# Nanobody substitutions against a Streptomyces DUF1918 domain-containing protein

Target, the DUF1918 domain-containing protein: MATDGIRSRITVDGEEFEVVQPPDSPGSYELTWVSGRDPQYGFAFRTHPPAPLGRAELEETVRDFLAQVDPATGYIE

Starting nanobody, numbered sequentially along the chain: QVQLQESGGGLVQPGGSLRLSCAASGSRVRHTRVGWYRQPPGKQREWVATIINKGIEMYADSVKGRFAISRDNAKNTVYLQMNDLKPEDTAVYYCNARRGSGNSWGQGTQVTVSS

Here is the predicted structure of the unmutated complex.
């Protein structure tokens, strides 16, 4: 990985995500749902005010994303 | 039951900007999940962005960095600022509100991006 921010992996409720935090962008997150039906599918999010999330808050945000997903398709419909 | 009305669509050249509005009545947007979806010509409706009751803004990968969702609780309105528009952003844009078991859609506003 270059100097393009922070990359990590998290598991939330049995679902695995790759997480990217872009450089100099506190509170901005880009997530790829690697355990989903389409492993390239994902989302980005931002906090207001811009501030990094703790682990519990990040997991809650991921749960809010998953709650929007239609389990029959694996996408937000 | 919440009622939603979209506005702000139109014709714009590639690289241009538009701001869509979703005016709500019958419920407070600060306590609901409000999202924008779009239906491109001949394609299924697809998710664009969601703002949740905690102020977290979520975006589909195709629009991140170009679109911004926001909420004005005093006006009971959610906005979608669309920048750096591309022909593939051409679609009817719908707002959606989820509240309890309710799921409400607006009537849509056409956005056309063409050279």
């Amino acid at each position: 990985m270059a100097t393009d921010g922070i990359r990590s992996r998290i598991t939330v409720d049995g679902e695995e995500f790759e997480v990217v935090q872009p450089p100099d962008s506190p509170g901005s997150y880009e997530l790829t749902w690697v355990s989903g039906r389409d492993p390239q599918y994902g989302f980005a999010f931002r906090t207001h005010p811009p501030a990094p999330l703790g682990r519990a808050e990040l997991e809650e945000t991921v749960r809010d994303f998953l709650a929007q997903v239609d389990p029959a398709t694996g996408y937000i419909e | 039951q919440v009622q939603l009305q979209e506005s702000g669509g139109g014709l714009v050249q590639p690289g241009g900007s538009l701001r869509l509005s979703c005016a709500a009545s019958g419920s407070r947007v600060r306590h609901t999940r409000v999202g924008w979806y779009r239906q491109p010509p001949g394609k299924q409706r697809e998710w664009v962005a969601t703002i949740i009751n905690k102020g977290i803004e979520m975006y589909a990968d195709s629009v991140k960095g170009r679109f911004a969702i926001s909420r004005d609780n005093a006006k009971n309105t959610v906005y979608l600022q669309m920048n750096d528009l591309k022909p593939e952003d051409t679609a009817v844009y719908y707002c959606n509100a989820r509240r309890g078991s309710g799921n409400s859609w607006g009537q849509g506003t056409q956005v056309t991006v063409s050279s």

All structures and outcomes here are a structural model's predictions, plausible but untested by experiment.

## R33→F

What happens when phenylalanine replaces the binder's R33 in CDR1?

The variant scores below the starting design, which remains the running best. R33 rests against Q68 in the target's helix. With phenylalanine, the model cannot place the binder reliably, so there are no new contacts to explain the drop.

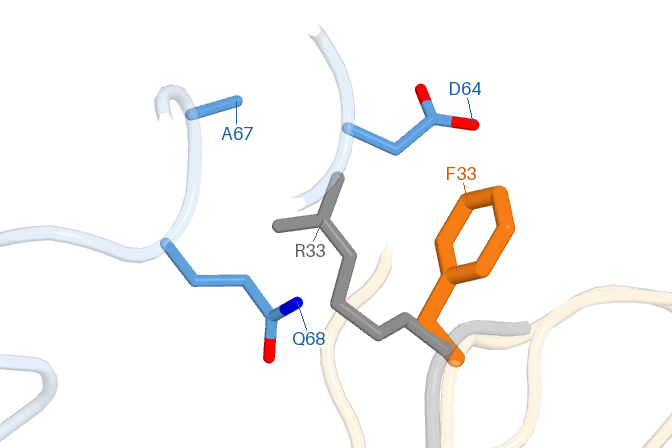
R33→F laid onto the earlier pose near target D64, A67 and Q68, with the old side chain gray, the new one orange and target residues blue. These views use one predicted model apiece and draw its polar contacts as dashes; the description keeps to bonds found in a majority of the models.

## I56→Y

How does tyrosine fare at binder position 56, in CDR2?

It scores far below the running best and is discarded. I56 nestles against target F45 and T47, where a strand runs into a loop. The variant has no dependable pose, but a long, flat ring may fit poorly where a compact, branched side chain sits.

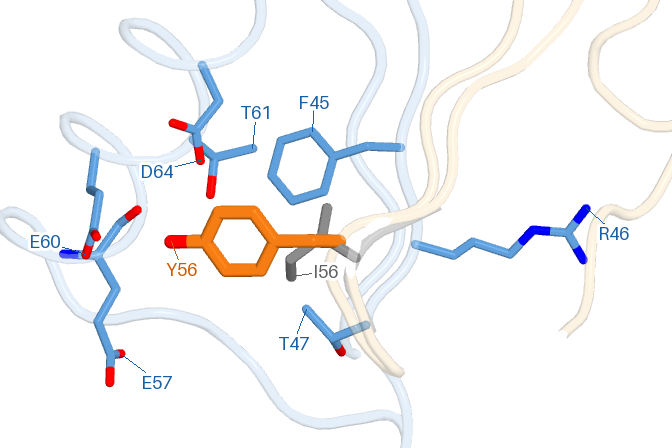
I56→Y laid onto the earlier pose, near target F45, T47 and T61.

## I52→T

What follows from exchanging the binder's I52, also in CDR2, for threonine?

This variant scores above the starting design and becomes the running best. Isoleucine presses against target D64, whereas threonine only grazes it. A smaller, polar side chain probably makes a better neighbor for a carboxylate than a hydrocarbon does. The gain comes even though binder M58 loses contact with target F65.

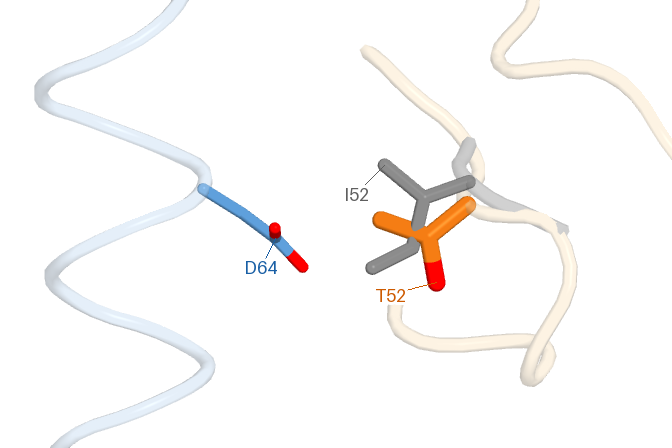
I52→T beside target D64.

## N103→K

Does lysine in place of the binder's N103, in CDR3, change anything?

Yes, it scores above the running best and is carried forward with T52. Neither asparagine nor lysine touches the target consistently, although binder M58 regains its contact with target F65. Added positive charge may suit this acidic target, but no direct contact at position 103 accounts for the improvement.

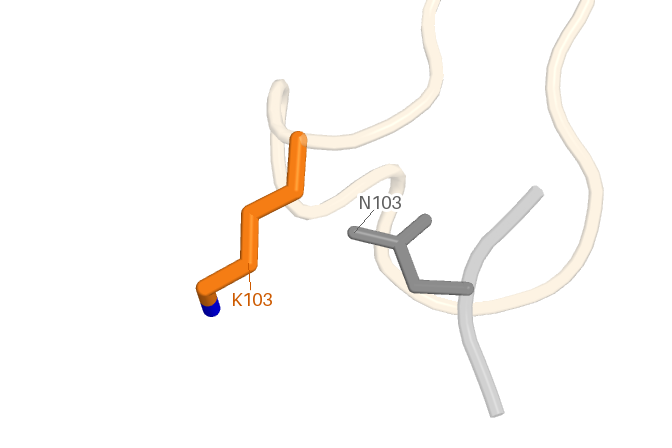
N103→K with the old binder laid onto the new pose and no target residue close enough to draw.

## I56→L

What does leucine, an isomer of isoleucine, do at binder position 56?

The variant scores far below the running best, so I56 stays. Leucine keeps the contact with target F45 but trades T47 for T61 in the helix. Taken with the tyrosine result, this suggests that hydrophobicity is insufficient and that the site favors isoleucine's shape, which branches close to the backbone.

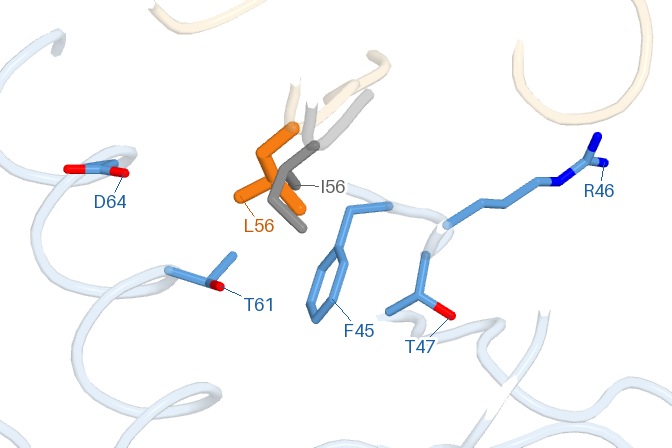
I56→L among target F45, T47 and T61.

## E57→L

How does the design respond to leucine at the binder's E57, in CDR2?

It scores far below the running best, and glutamate is retained. E57 forms a backbone hydrogen bond and a salt bridge with target R46, and it also touches and hydrogen-bonds to target H48. Leucine preserves only the backbone bond, while binder M58 slips away from target F43 and F65. Losing the carboxylate probably loosens this part of the interface.

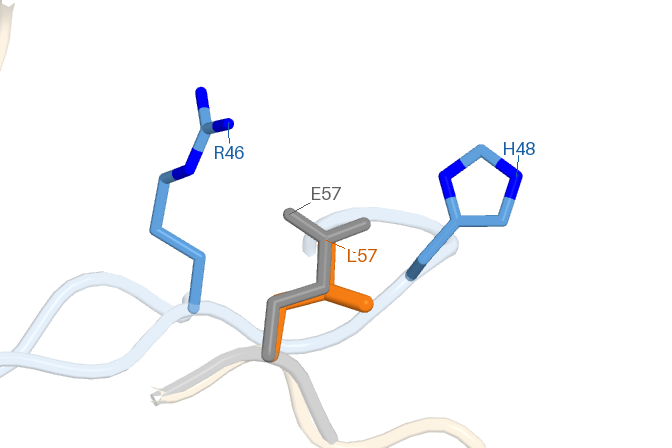
E57→L beside target R46 and H48.

## T52→R

Where does arginine at binder position 52 leave the design?

Far below the running best, which keeps T52. Where threonine skims target D64, arginine lies against it and forms a salt bridge. Binder G55, M58 and D61 gain contacts with target H48, F45 and G42 respectively, but binder T50 stops leaning on target Q68. The contacts do not readily explain so large a drop, though a long side chain may disturb how CDR2 sits.

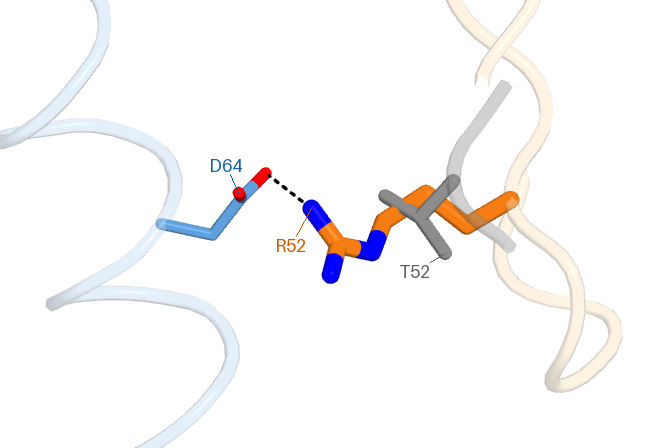
T52→R beside target D64.

## Y59→R

What is the effect of replacing the binder's Y59, in CDR2, with arginine?

The substitution scores below the running best and is dropped. Both residues form a backbone hydrogen bond with A44 in the target's strand. Arginine, however, brings its positive charge close to target R46, and repulsion between them is the likely cost.

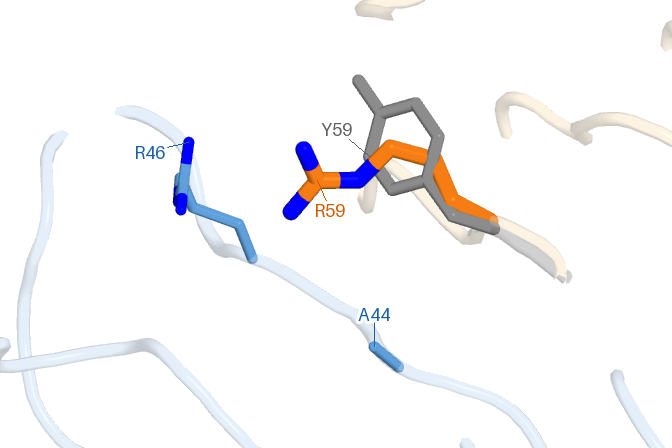
Y59→R near target A44 and R46.

## M58→Q

How does glutamine compare with the binder's M58, in CDR2?

Glutamine scores far below the running best, so methionine stays. M58 lies between the target's strand and helix, touching F43, T61, D64 and F65. The model finds no trustworthy placement for the variant. Glutamine is similar in length, but its amide is probably costly to bury beside two aromatic rings.

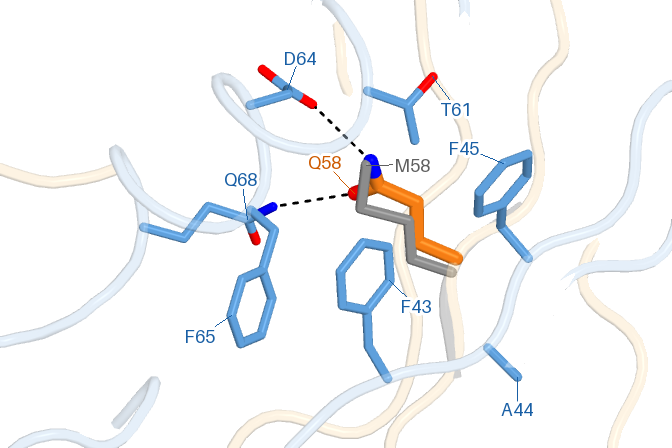
M58→Q among target F43, T61, D64 and F65.

## T52→K

What comes of putting lysine at binder position 52?

This variant scores below the running best and is set aside. Lysine turns threonine's faint contact with target D64 into a salt bridge, and binder G55, M58 and D61 gain contacts much as they do with arginine. Meanwhile, binder R33 leaves target Q68, binder Y37 leaves target E77, and binder K54 loses its salt bridge with target E60. With isoleucine, arginine and lysine all trailing threonine, the position seems to prefer something small.

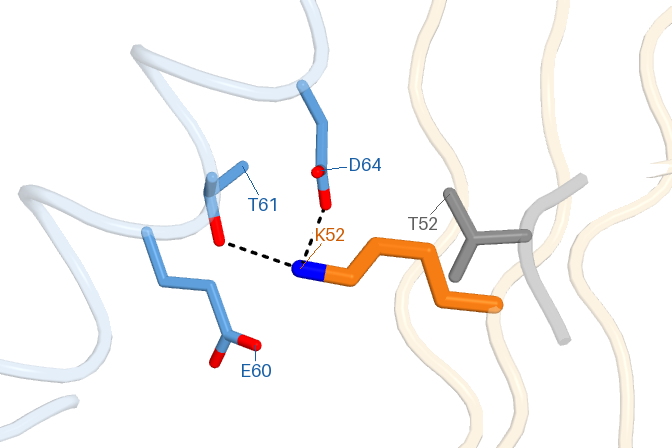
T52→K near target E60, T61 and D64.

## R33→F

How does phenylalanine at binder position 33 perform alongside T52 and K103?

Here it scores above the running best and is kept. In this background, R33 touches target Q68 and forms a salt bridge with target D64. Phenylalanine rests against both, and binder K54 picks up a salt bridge with D64, perhaps because arginine no longer competes for it. The same substitution hurts the starting design, so its value depends on T52, K103 or both.

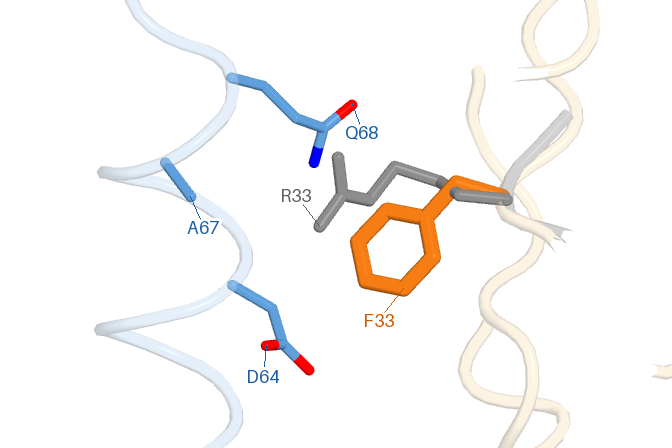
R33→F near target D64, A67 and Q68.

## M58→T

What does threonine do in place of the binder's M58?

The result scores far below the running best, and M58 is retained. Methionine's contacts with target F43, T61, D64 and F65 give way to an uncertain pose. Threonine is short as well as polar, so together with glutamine it suggests that this site needs both reach and a nonpolar side chain.

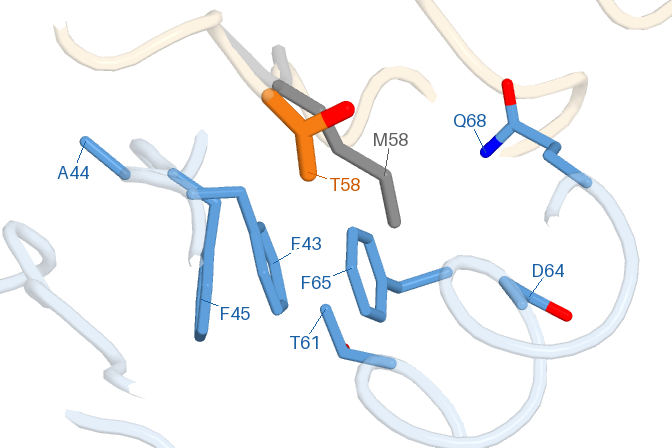
M58→T laid onto the earlier pose, among target F43, T61, D64 and F65.

## G55→S

Does it matter if the binder's G55, in CDR2, becomes serine?

Hardly: the variant scores about level with the running best, which keeps glycine. Both residues only brush target R46 and H48, so the position appears peripheral. Binder E57 loses its salt bridge with R46 at no evident cost, a caution against reading too much into one modelled contact.

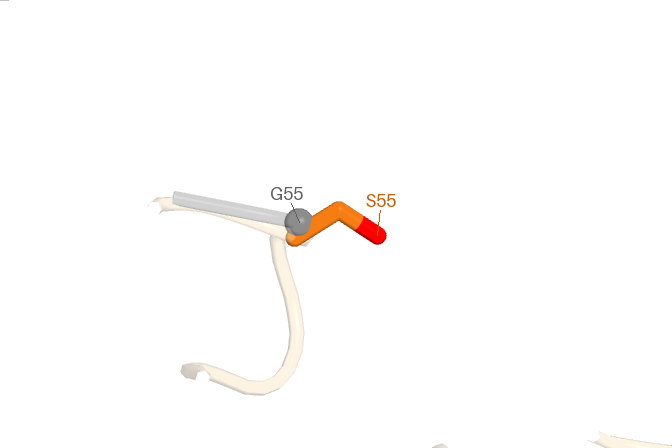
G55→S, with no target residue close enough to draw.

## K103→Q

What happens when glutamine replaces the binder's K103?

The design scores far below the running best, so lysine stays. K103 now makes fleeting contact with target E77, while glutamine makes no lasting contact at all. Lysine outperforms both neutral amides tried here, which points to attraction toward the target's acidic end. So faint a contact does not fully explain the size of the effect.

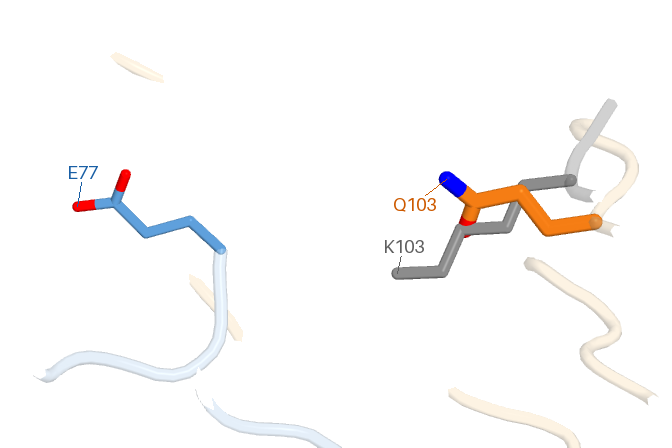
K103→Q near target E77.

## G55→Y

How does tyrosine fare at binder position 55?

It scores about the same as the running best and is not adopted. Like glycine, tyrosine merely skims target R46 and H48, and binder K54 gives up its salt bridge with target D64. Since both serine and a large ring are tolerated, a side chain here probably points mostly into solvent.

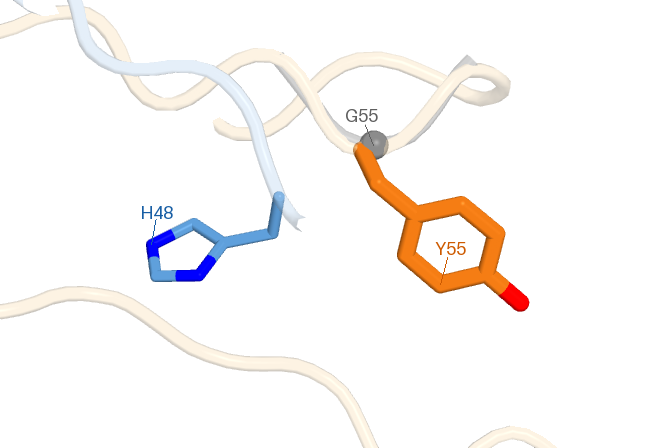
G55→Y near target H48.

## E57→D

What is the result of shortening the binder's E57 to aspartate?

Aspartate scores below the running best and is not kept. It hydrogen-bonds to target H48 but loses both of glutamate's links to target R46, the backbone bond and the salt bridge. Binder I56 also leaves target F45 and T47, and binder K54 releases target D64. A new hydrogen bond from binder K103 to the backbone of target E77 does not compensate. Length appears to matter even when charge is preserved.

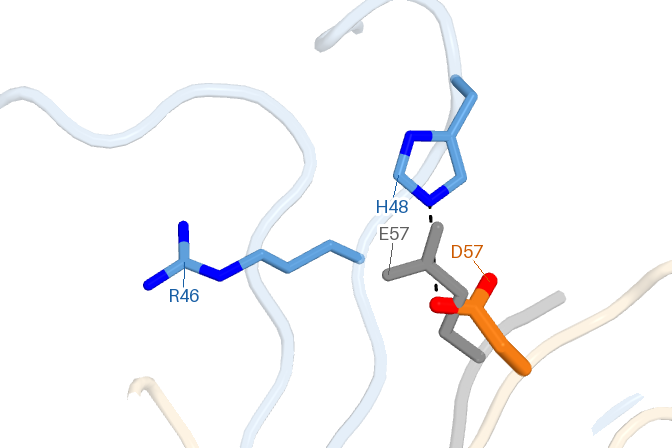
E57→D beside target R46 and H48.

## E57→K

And what does lysine do at binder position 57?

This variant scores far below the running best, leaving E57 in place. The binder adopts a different pose, in which residue 57 bonds through its backbone to target H48 and has neither link to target R46. Repulsion from R46 plausibly drives the shift. Across the substitutions here, keeping the negative charge costs less than removing or reversing it.

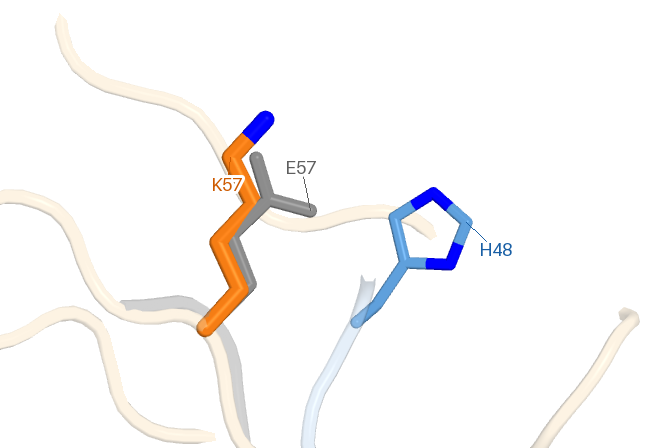
E57→K near target H48, with the old binder laid onto the new pose.

## K54→N

How does asparagine compare with the binder's K54, in CDR2?

It scores far below the running best, so K54 is retained. Lysine forms salt bridges with target E60 and D64, one helical turn apart. Asparagine makes no persistent contact with the target, presumably lacking both the reach and the charge to engage this acidic pair.

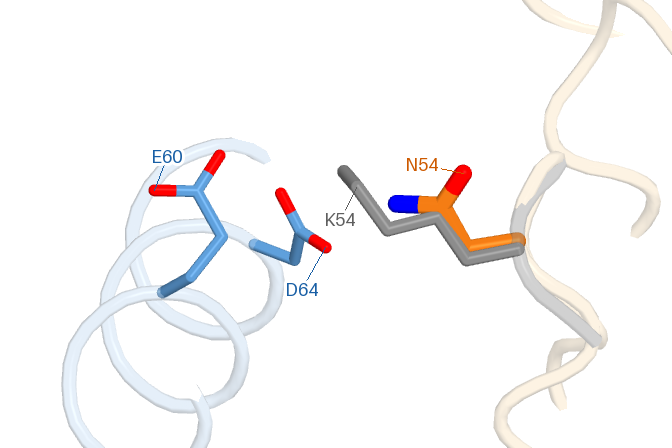
K54→N near target E60 and D64.

## What this target wants from a binder

The best design combines I52→T, N103→K and R33→F. It scores far above the starting design, and its predicted interface is confident.

Final nanobody: QVQLQESGGGLVQPGGSLRLSCAASGSRVRHTFVGWYRQPPGKQREWVATITNKGIEMYADSVKGRFAISRDNAKNTVYLQMNDLKPEDTAVYYCNARRGSGKSWGQGTQVTVSS

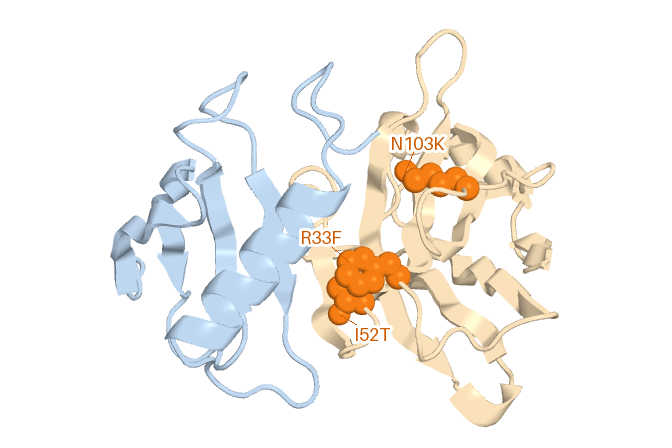
The final complex, with the target pale blue, the binder pale orange and side chains that differ from the start shown as orange spheres.

The predictions favor an interface built around CDR2. Binder M58 supplies a long, nonpolar side chain against target F43 and F65, and binder I56 supplies a particular branched shape against target F45 and T47. Binder E57 and Y59 pair with the target's strand through their backbones. Beside target R46, glutamate is favored at binder position 57 and tyrosine over arginine at 59.

Along the target's helix, the predictions favor binder K54 facing E60 and D64, a small polar residue at 52, and phenylalanine at 33 once T52 and K103 are present. Lysine is preferred at binder position 103, for less certain reasons, while 55 tolerates both replacements tried. Binder Y37, W47, T50, K64 and R98 also contact the target, but no variant tests them.

The predictions argue against polar residues at binder position 58, leucine or tyrosine at 56, positive charge near target R46, and loss of lysine at 54 or 103. They also disfavor long basic side chains at 52, even though these gain a salt bridge.